# Reshaping a minibinder against PilT

The target was PilT, a twitching motility protein from the Terrabacteria group. The site in question took in a helix near the start of the chain, the end of another helix and several neighbouring loops.

Here is the target sequence: MSKQEIVYNVKEEIAMIQIIVGAKGKGKTKILIDKANSEIGAVKGNVFYLDKSNKIMYELNNKIRLINVKDYCIETPKEFIGFVCGLIAANHDLQKIYLDSFMKIACTCQEDISDVLDKIEMISTKFQVDFIISISINENDLPDTKKQNVIVAL

And here is the 65-residue minibinder we started from: NHHHEEEEEELKLILALLPRYKAAREFLRYQRKHGHHHKSEETEKMEKAARDFKIAFRKLVNKVQ

A model of the two together, with the target as the first chain:
């Protein structure tokens, strides 16, 4: 195995926050769905996929729990963070969470996204839950401190 | 040359420590799954092992970029 393959594999083993960026319509959701379906067989605990709708229900492996965040009166970033903490508190086996359409489900914008991502990182570290996050922005517009977490830029 | 040898030794160390990192994460997940246990000396050791591994790996990645 090459040095670069070894580094990539270790990155995936230890990455608790992974980010996919790109403009709307560039294929981020397909990448996120494909990643979730390919990873579910290796996850020992439970896996949730949070989205703004149920449109992708039939594209996900049936072991992945799809949650339509819009069903739960989430209107602010604080409500979204509380919702995520609630899922973790009620599901002690929850190991990995995919967040599609991040700015819409977290009710945040480019100017405020850093604070929300910082809180997700704190949650990830405290509870040992991995997050894979799709965000509709260009990589250059992502806060610099979060660019190290980008795995795909479209 | 010396830079390549340093990178190879650091990679060898990272690969040797990776199983310990994985075990530390599994231990910490087990603690969460099974509830109310107060923070123990062993829990603190596992948290430290996980942090130390990630720091060492980040330093290696920065060097090979």
């Amino acid at each position: 195995m090459s040095k670069q393959e070894i580094v990539y594999n270790v990155k995936e083993e230890i990455a608790m926050i992974q980010i996919i960026v790109g403009a709307k319509g560039k294929g981020k959701t397909k990448i996120l769905i494909d990643k979730a379906n390919s990873e579910i067989g290796a996850v020992k605990g439970n896996v949730f996929y949070l989205d703004k709708s149920n449109k992708i229900m039939y594209e996900l492996n049936n072991k992945i729990r799809l949650i339509n965040v819009k069903d739960y009166c989430i209107e602010t970033p604080k409500e979204f963070i509380g919702f995520v903490c609630g899922l973790i508190a009620a599901n002690h086996d929850l190991q990995k969470i995919y967040l599609d359409s991040f700015m819409k489900i977290a009710c945040t914008c480019q100017e405020d996204i850093s604070d929300v991502l910082d809180k997700i990182e704190m949650i990830s570290t405290k509870f040992q839950v991995d997050f894979i996050i799709s965000i509709s922005i260009n990589e250059n517009d992502l806060p610099d401190t979060k660019k190290q977490n980008v795995i795909v830029a479209l | 040359n010396h830079h390549h040898e340093e990178e190879e030794e650091e990679l060898k160390l990272i690969l040797a420590l990776l199983p310990r990192y994985k075990a530390a994460r599994e231990f910490l997940r087990y603690q969460r799954k099974h509830g109310h246990h107060h923070k123990s000396e062993e829990t603190e050791k596992m948290e430290k092992a996980a942090r130390d591994f990630k720091i060492a790996f980040r330093k290696l990645v920065n060097k090979v970029q």

Every structure and binding outcome here was computed rather than measured. The starting design had no reliable predicted position on PilT. In each round, a script mutated the running best, so every mutation I name belongs to the binder.

## Round 1: Tyr21→Ile, Lys33→Thr and Val64→Trp

When these mutations were introduced, predicted binding declined. Two lay in the binder's first helix and one in its tail. Neither design could be placed reliably, so contacts offered no explanation, and the starting design stayed.

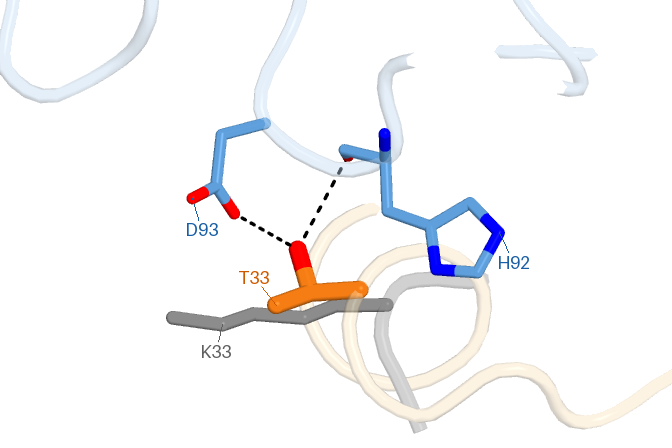
Lys33→Thr beside target His92 and Asp93, with the old side chain in gray, the new one in orange and target residues in blue. These views use one predicted model apiece and draw its polar contacts as dashes; a bond that most other predictions lack is treated as absent in the text.

## Round 2: Glu7→Arg, Leu15→His and Glu26→Trp

The modelled grip of this variant loosened. The first helix gave up two negative charges and a hydrophobic leucine, but with placement still uncertain, I couldn't say which mattered.

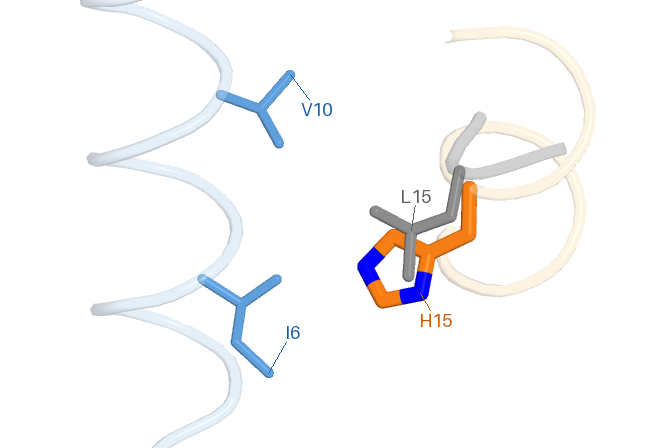
Leu15→His near target Ile6 and Val10.

## Round 3: Arg25→Lys and Val64→Leu

Think of this pair as an upgrade to predicted binding. The binder now settled into a definite position. Lys25, in the first helix, hydrogen-bonded to target Gln128 and lay against it, while Leu64 in the tail grazed target Val7.

Lysine can donate a hydrogen bond to glutamine, and leucine reaches farther than valine, so either might have helped. Both were carried forward.

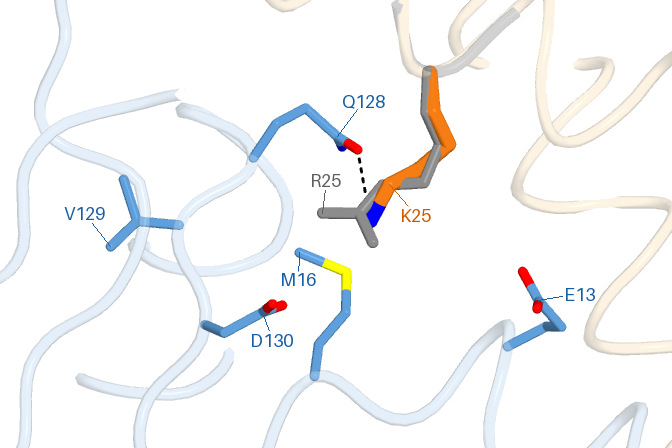
Arg25→Lys with target Glu13, Met16 and Gln128.

## Round 4: Arg29→Ser and Arg32→Lys

I'd call this pair a loser for predicted binding. In the first helix, Arg29 had only brushed target Gln95. Arg32 had nestled against target Ile88, His92 and Phe127, hydrogen-bonding to the target backbone at Asn91, His92, Leu94 and Phe127. The variant had no dependable placement, and the two mutations' effects couldn't be separated.

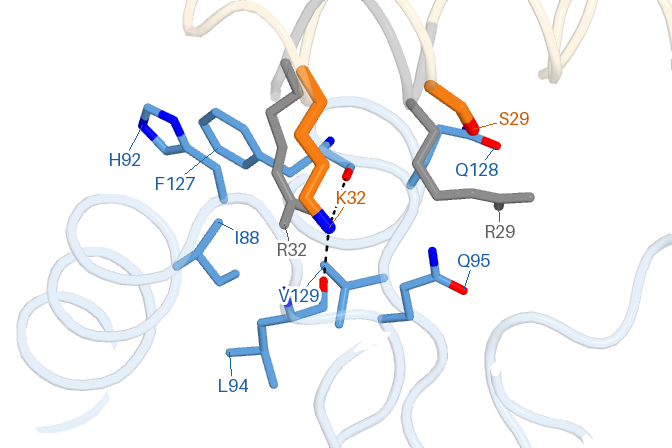
Arg32→Lys and Arg29→Ser near target His92, Gln95 and Phe127.

## Round 5: His4→Asp and Arg58→Pro

Carrying these mutations, the binder was predicted to bind far worse than the running best. His4 had hydrogen-bonded to target Lys3, and Arg58 had just reached target Gln148; now the whole arrangement was uncertain. I suspected Pro58, inside the second helix, because proline lacks the backbone amide hydrogen that helices rely on.

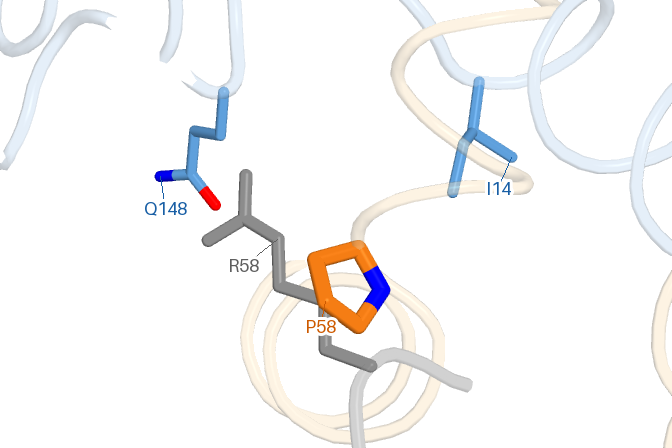
Arg58→Pro, overlaid on the earlier pose, with target Ile14 and Gln148.

## Round 6: Lys22→Arg, Ala23→Lys and Met46→Lys

When these entered the running best, predicted binding held about steady. Arg22, in the first helix, kept lysine's salt bridge to target Glu13, so either positive side chain seemed to serve. Binder positions 23 and 46 made no lasting target contact before or after. The mutations weren't kept.

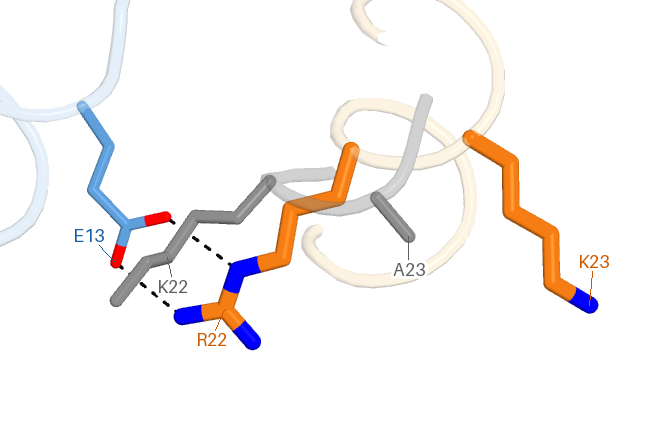
Lys22→Arg and Ala23→Lys with target Glu13.

## Round 7: Arg29→Tyr, Arg32→Ile and Lys33→Tyr

This variant's computed grip loosened sharply, and it found no clear seat on PilT. Three positive charges left the first helix. Isoleucine couldn't supply Arg32's hydrogen bonds to the target backbone, and tyrosine couldn't replace Lys33's salt bridge to target Asp93. Either loss plausibly contributed.

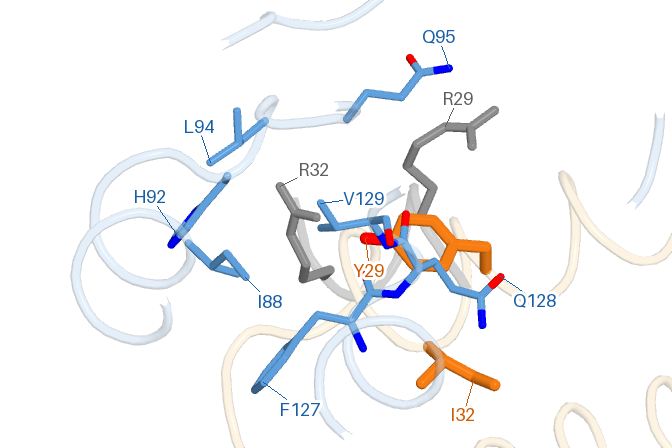
Arg32→Ile and Arg29→Tyr, overlaid on the earlier pose, near target His92, Gln95 and Phe127.

## Round 8: Glu26→Lys, Lys54→Arg and Arg58→Pro

Think of this trio as a large downgrade to predicted binding. Glu26 had made no consistent contact, and Lys54, in the second helix, had rested on target Ile14. The variant couldn't be positioned with confidence. Proline was again my suspect, though it hadn't come alone.

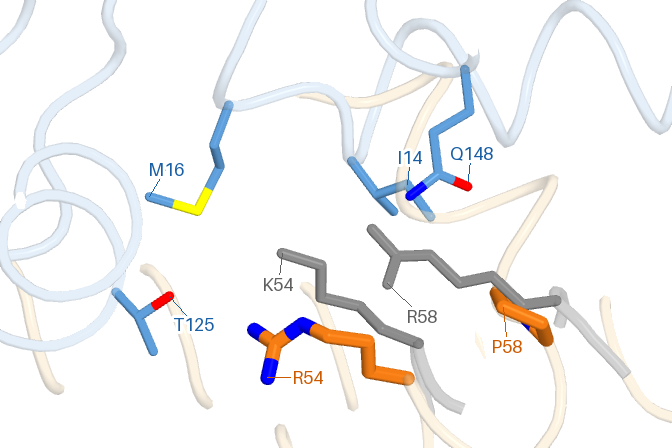
Lys54→Arg and Arg58→Pro, overlaid on the earlier pose, with target Ile14, Met16 and Gln148.

## Round 9: Arg32→Lys and Arg51→Ile

I'd call this pair a winner for predicted binding, and it became the running best. Lys32 kept part of arginine's network, leaning on target His92 and hydrogen-bonding to the backbone of target Leu94 and Phe127. In the second helix, Ile51 skimmed target Thr125 and Gln128, where Arg51 had made no steady contact.

The binder also shifted. Its Tyr21 gained a hydrogen bond to the backbone of target Ile14, and its Arg29 to that of target Lys44. Meanwhile, binder Ile14, Leu18 and Lys25 lost their packing against target Val10, Glu13 and Gln128, respectively.

Remember that Arg32→Lys was in the losing pair of round 4. Its companion mutation evidently mattered, so I couldn't credit lysine alone.

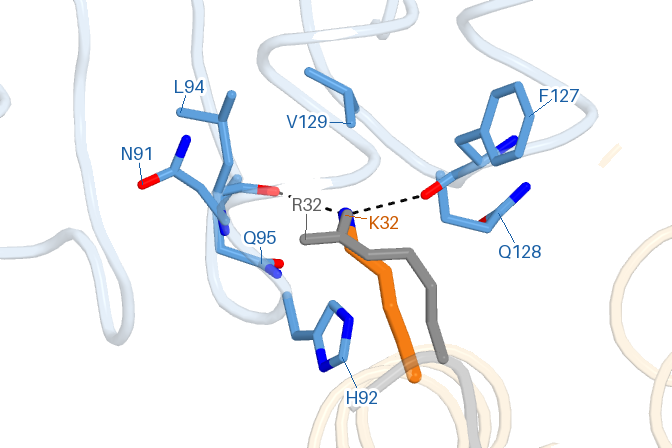
Arg32→Lys among target His92, Leu94 and Phe127.

## Round 10: Lys32→Arg and Arg58→Pro

Carrying this pair, the binder was expected to bind far worse, and its position became unclear. By now Arg58 had come to lie against target Ile14 and Met16. Since arginine at 32 had supported a defined complex before, the likelier culprit was proline, removing that packing and perhaps distorting the helix.

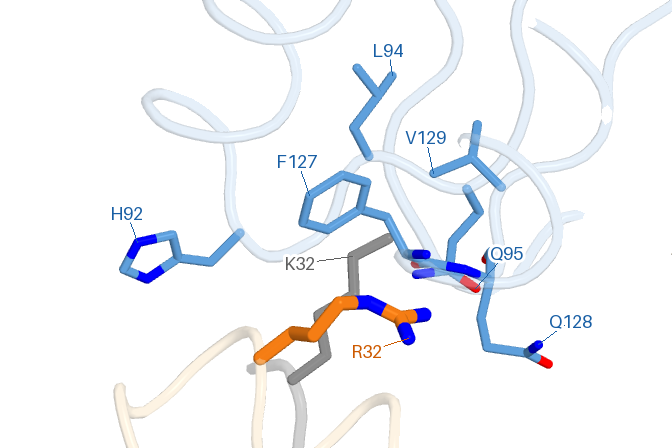
Lys32→Arg, overlaid on the earlier pose, with target His92, Leu94 and Phe127.

## Round 11: Leu18→Tyr, Arg58→Lys and Leu64→Arg

When these went in, predicted binding declined steeply, leaving no trustworthy placement. Leu18 had lightly touched target Val10 and Glu13, Arg58 had covered target Ile14 and Met16, and Leu64 had sat against target Val7. Extra bulk at 18, shorter reach at 58 or a charge beside that valine could each have spoiled the fit.

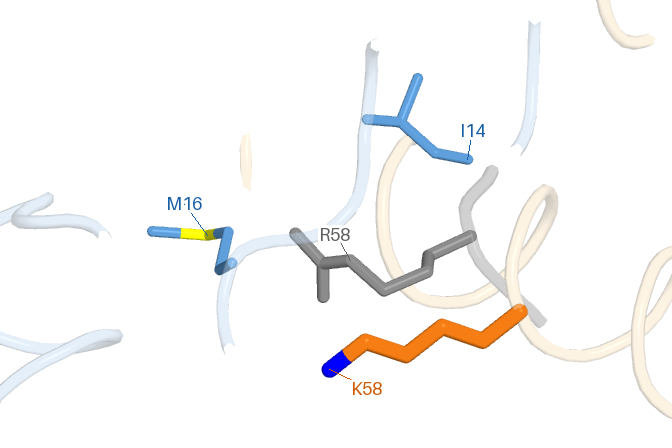
Arg58→Lys, overlaid on the earlier pose, beside target Ile14 and Met16.

## Round 12: Leu15→Val, Lys22→Leu and Lys33→Arg

The modelled grip of this variant loosened greatly, and no definite complex emerged. Leu15 had only grazed target Ile6, and Arg33 retained the charge that had paired with target Asp93. Leu22, however, couldn't form the salt bridge to target Glu13, which made it my leading suspect.

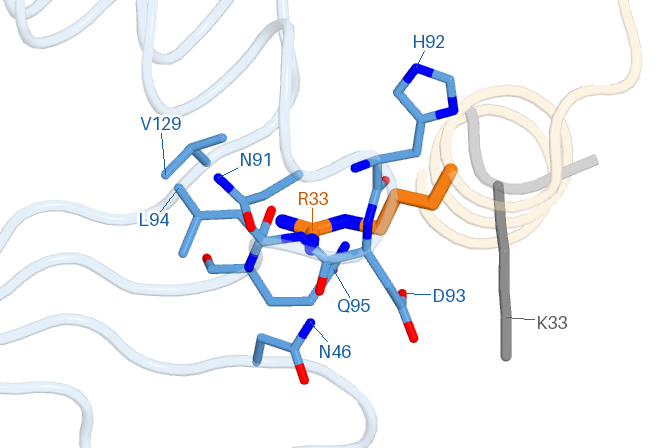
Lys33→Arg, overlaid on the earlier pose, near target His92 and Asp93.

## Round 13: Lys32→Leu and Ile51→Tyr

Think of these as a major downgrade to computed binding, with no reliable placement. Leucine lacked the amino group that Lys32 had offered to the target's backbone carbonyls. Tyrosine might also have crowded target Thr125 and Gln128, which Ile51 had skimmed.

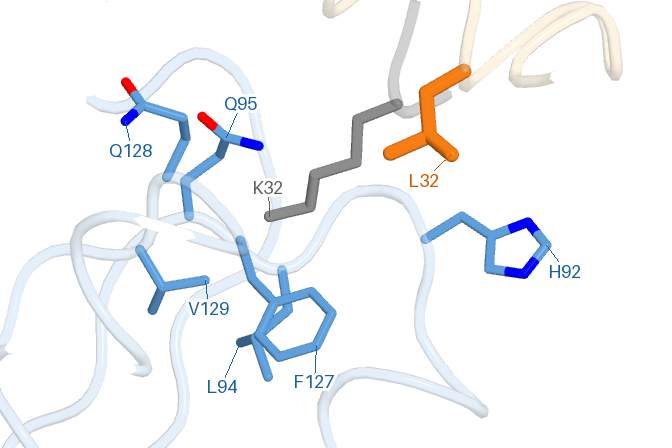
Lys32→Leu, overlaid on the earlier pose, with target Leu94 and Phe127.

## Round 14: Arg58→Phe and Leu64→Ile

I'd call this pair roughly neutral for predicted binding, and it wasn't kept. Phe58 still lay against target Ile14, trading target Met16 for Ala15. Ile64 stayed on target Val7, though the tail's backbone hydrogen bond to target Lys11 disappeared. Elsewhere, binder Leu18 gained packing against target Val10, and binder Arg29 a hydrogen bond to target Gln95. My inference was that position 58 needed packing surface more than charge.

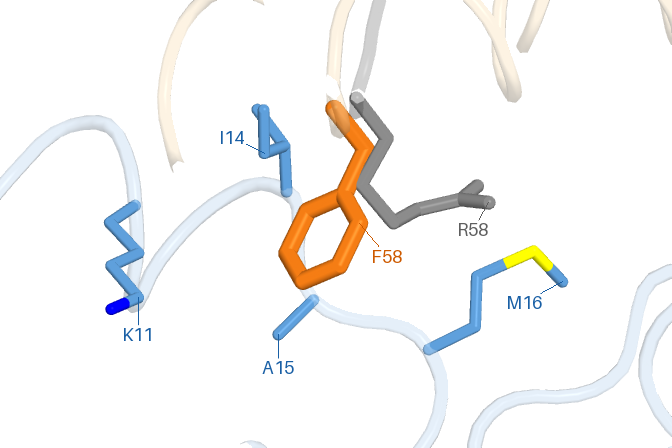
Arg58→Phe beside target Ile14, Ala15 and Met16.

## Round 15: Tyr21→Val, Lys54→Ser and Gln65→Glu

Carrying these, the binder was predicted to bind far worse and lost its defined position. Tyr21 had pressed against target Ile14 and hydrogen-bonded to its backbone, Lys54 had hydrogen-bonded to target Gln128, and the terminal Gln65 had brushed target Lys11. Valine and serine were probably too short to stand in, and valine had no hydroxyl to offer.

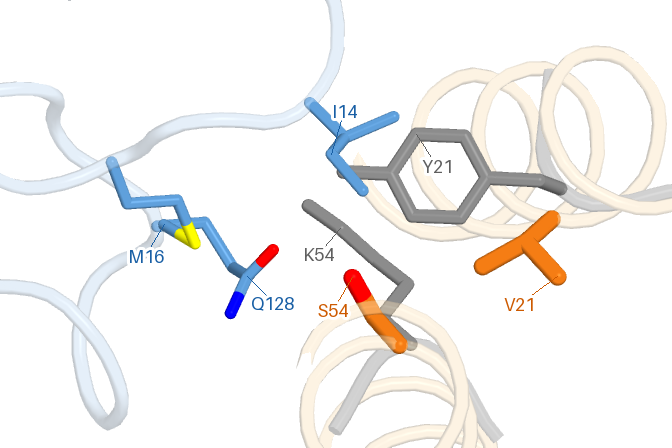
Tyr21→Val and Lys54→Ser, overlaid on the earlier pose, with target Ile14, Met16 and Gln128.

## Round 16: His4→Asp, Glu10→Leu and Lys22→Arg

When these first-helix mutations were introduced, predicted binding improved, and all three were carried forward. Asp4 lightly touched target Lys3, where His4 no longer had a steady contact. Binder position 10 stayed clear of the target, Arg22 preserved the salt bridge to target Glu13, and binder Leu15 settled against target Ile6.

Those modest changes didn't fully explain the gain. Aspartate might have complemented the nearby positive charge, and leucine might have steadied the helix. Asp4's presence here also strengthened my suspicion of proline in round 5.

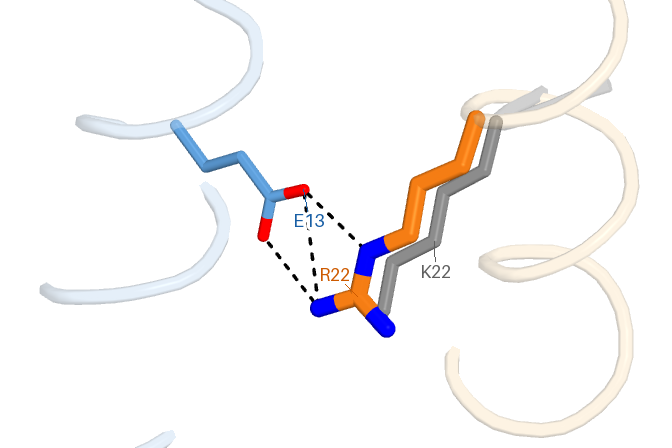
Lys22→Arg beside target Glu13.

## Round 17: Lys32→Ile and Val61→Ser

This variant's predicted grip loosened sharply. Ile32 lay against target Phe127 and Gln128 without lysine's hydrogen bonds to the backbone. In the second helix, Val61 had nestled among target Val10, Lys11 and Ile14, whereas Ser61 merely grazed target Val7.

The binder shifted, pairing its Glu8 with target Lys3 and bringing its Phe53 onto target Val10 and Ile14. It lost Tyr21's hydrogen bond and a salt bridge between its Glu26 and target Lys44. The new contacts apparently couldn't compensate.

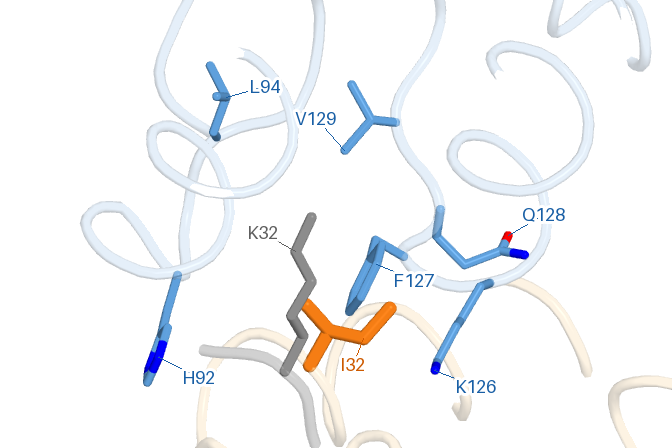
Lys32→Ile near target Leu94, Phe127 and Gln128.

## Round 18: Lys32→Glu and Gln65→Ser

Think of this pair as a steep downgrade to expected binding, with no convincing placement. Gln65 had made only glancing contact with target Val7 and Lys11, so I suspected the charge reversal. Glutamate would have presented negative oxygens to the backbone carbonyls of target Leu94 and Phe127.

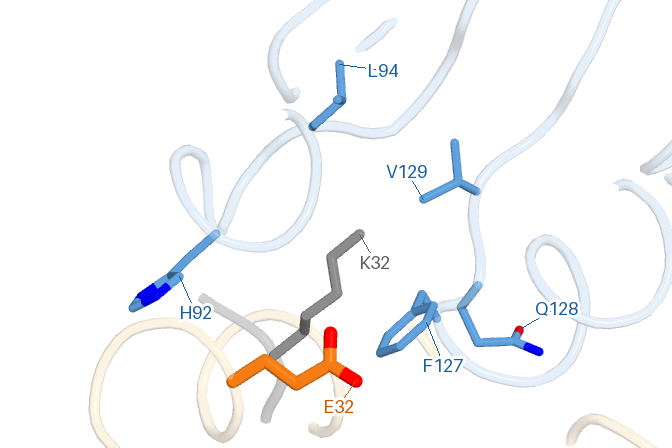
Lys32→Glu, overlaid on the earlier pose, with target His92, Leu94 and Phe127.

## Round 19: Lys32→Gln and Lys33→Gln

I'd call this pair a heavy loser for predicted binding. Gln32 rested on target Phe127 without the hydrogen bonds to the backbone. Gln33 gave up the salt bridge and just brushed target His92, Asp93 and Gln95. The binder moved, its Arg58 pairing with target Glu121 while its Glu26 and Arg29 lost their bonds to target Lys44. Polarity without positive charge seemed insufficient here.

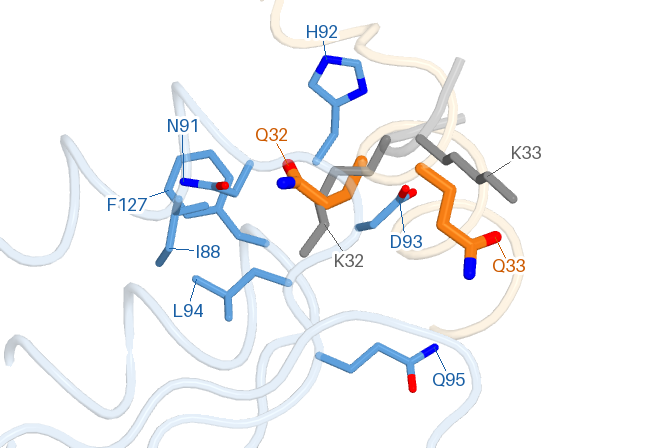
Lys32→Gln and Lys33→Gln among target His92, Asp93 and Phe127.

## The overall best design

The round 16 design finished on top, with a confidently modelled interface and far better predicted binding than the start. It carried His4→Asp, Glu10→Leu, Lys22→Arg, Arg25→Lys, Arg32→Lys, Arg51→Ile and Val64→Leu.

Here is its sequence: NHHDEEEEELLKLILALLPRYRAAKEFLRYQKKHGHHHKSEETEKMEKAAIDFKIAFRKLVNKLQ

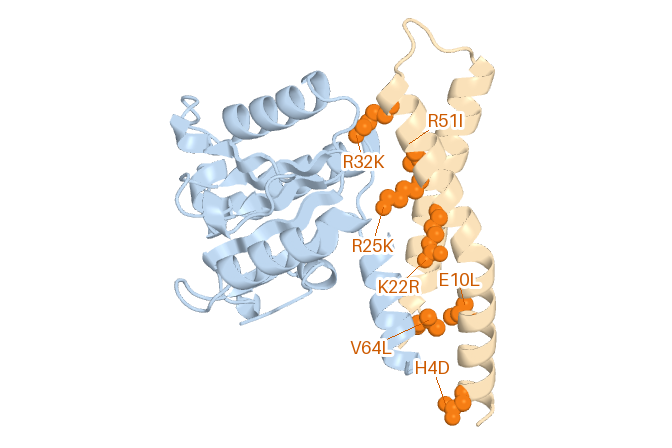
The whole final complex, with the target in pale blue, the binder in pale orange and side chains that differ from the start as orange spheres.

## What PilT wanted from a binder

Along the target's early helix, the predictions favored nonpolar packing. Binder Leu11, Leu15, Phe57, Val61 and Leu64 covered a strip formed by target Ile6, Val7, Val10 and Ile14. Binder Tyr21 and Arg58 both lay against target Ile14 and hydrogen-bonded to its backbone, although phenylalanine appeared acceptable at 58.

Around that strip and in the loops, they favored long, charged side chains. Binder position 32 suited lysine or arginine, donating hydrogen bonds to the backbone of target Leu94 and Phe127. Positive residues at binder positions 29 and 33 met target Asp93, and another at 22 met target Glu13. Binder Glu26 paired with target Lys44, while binder Leu28 and Lys54 held target Gln128.

The predictions went against variants with proline at 58, a neutral or negative residue at 32, no positive charge at 22 or 33, short side chains at 21 and 54, or polar replacements at 61 or 64. Because mutations always came in groups, these preferences remained inferences, best supported where the pattern recurred: keep a positive hydrogen-bond donor at 32, and keep proline out of the second helix.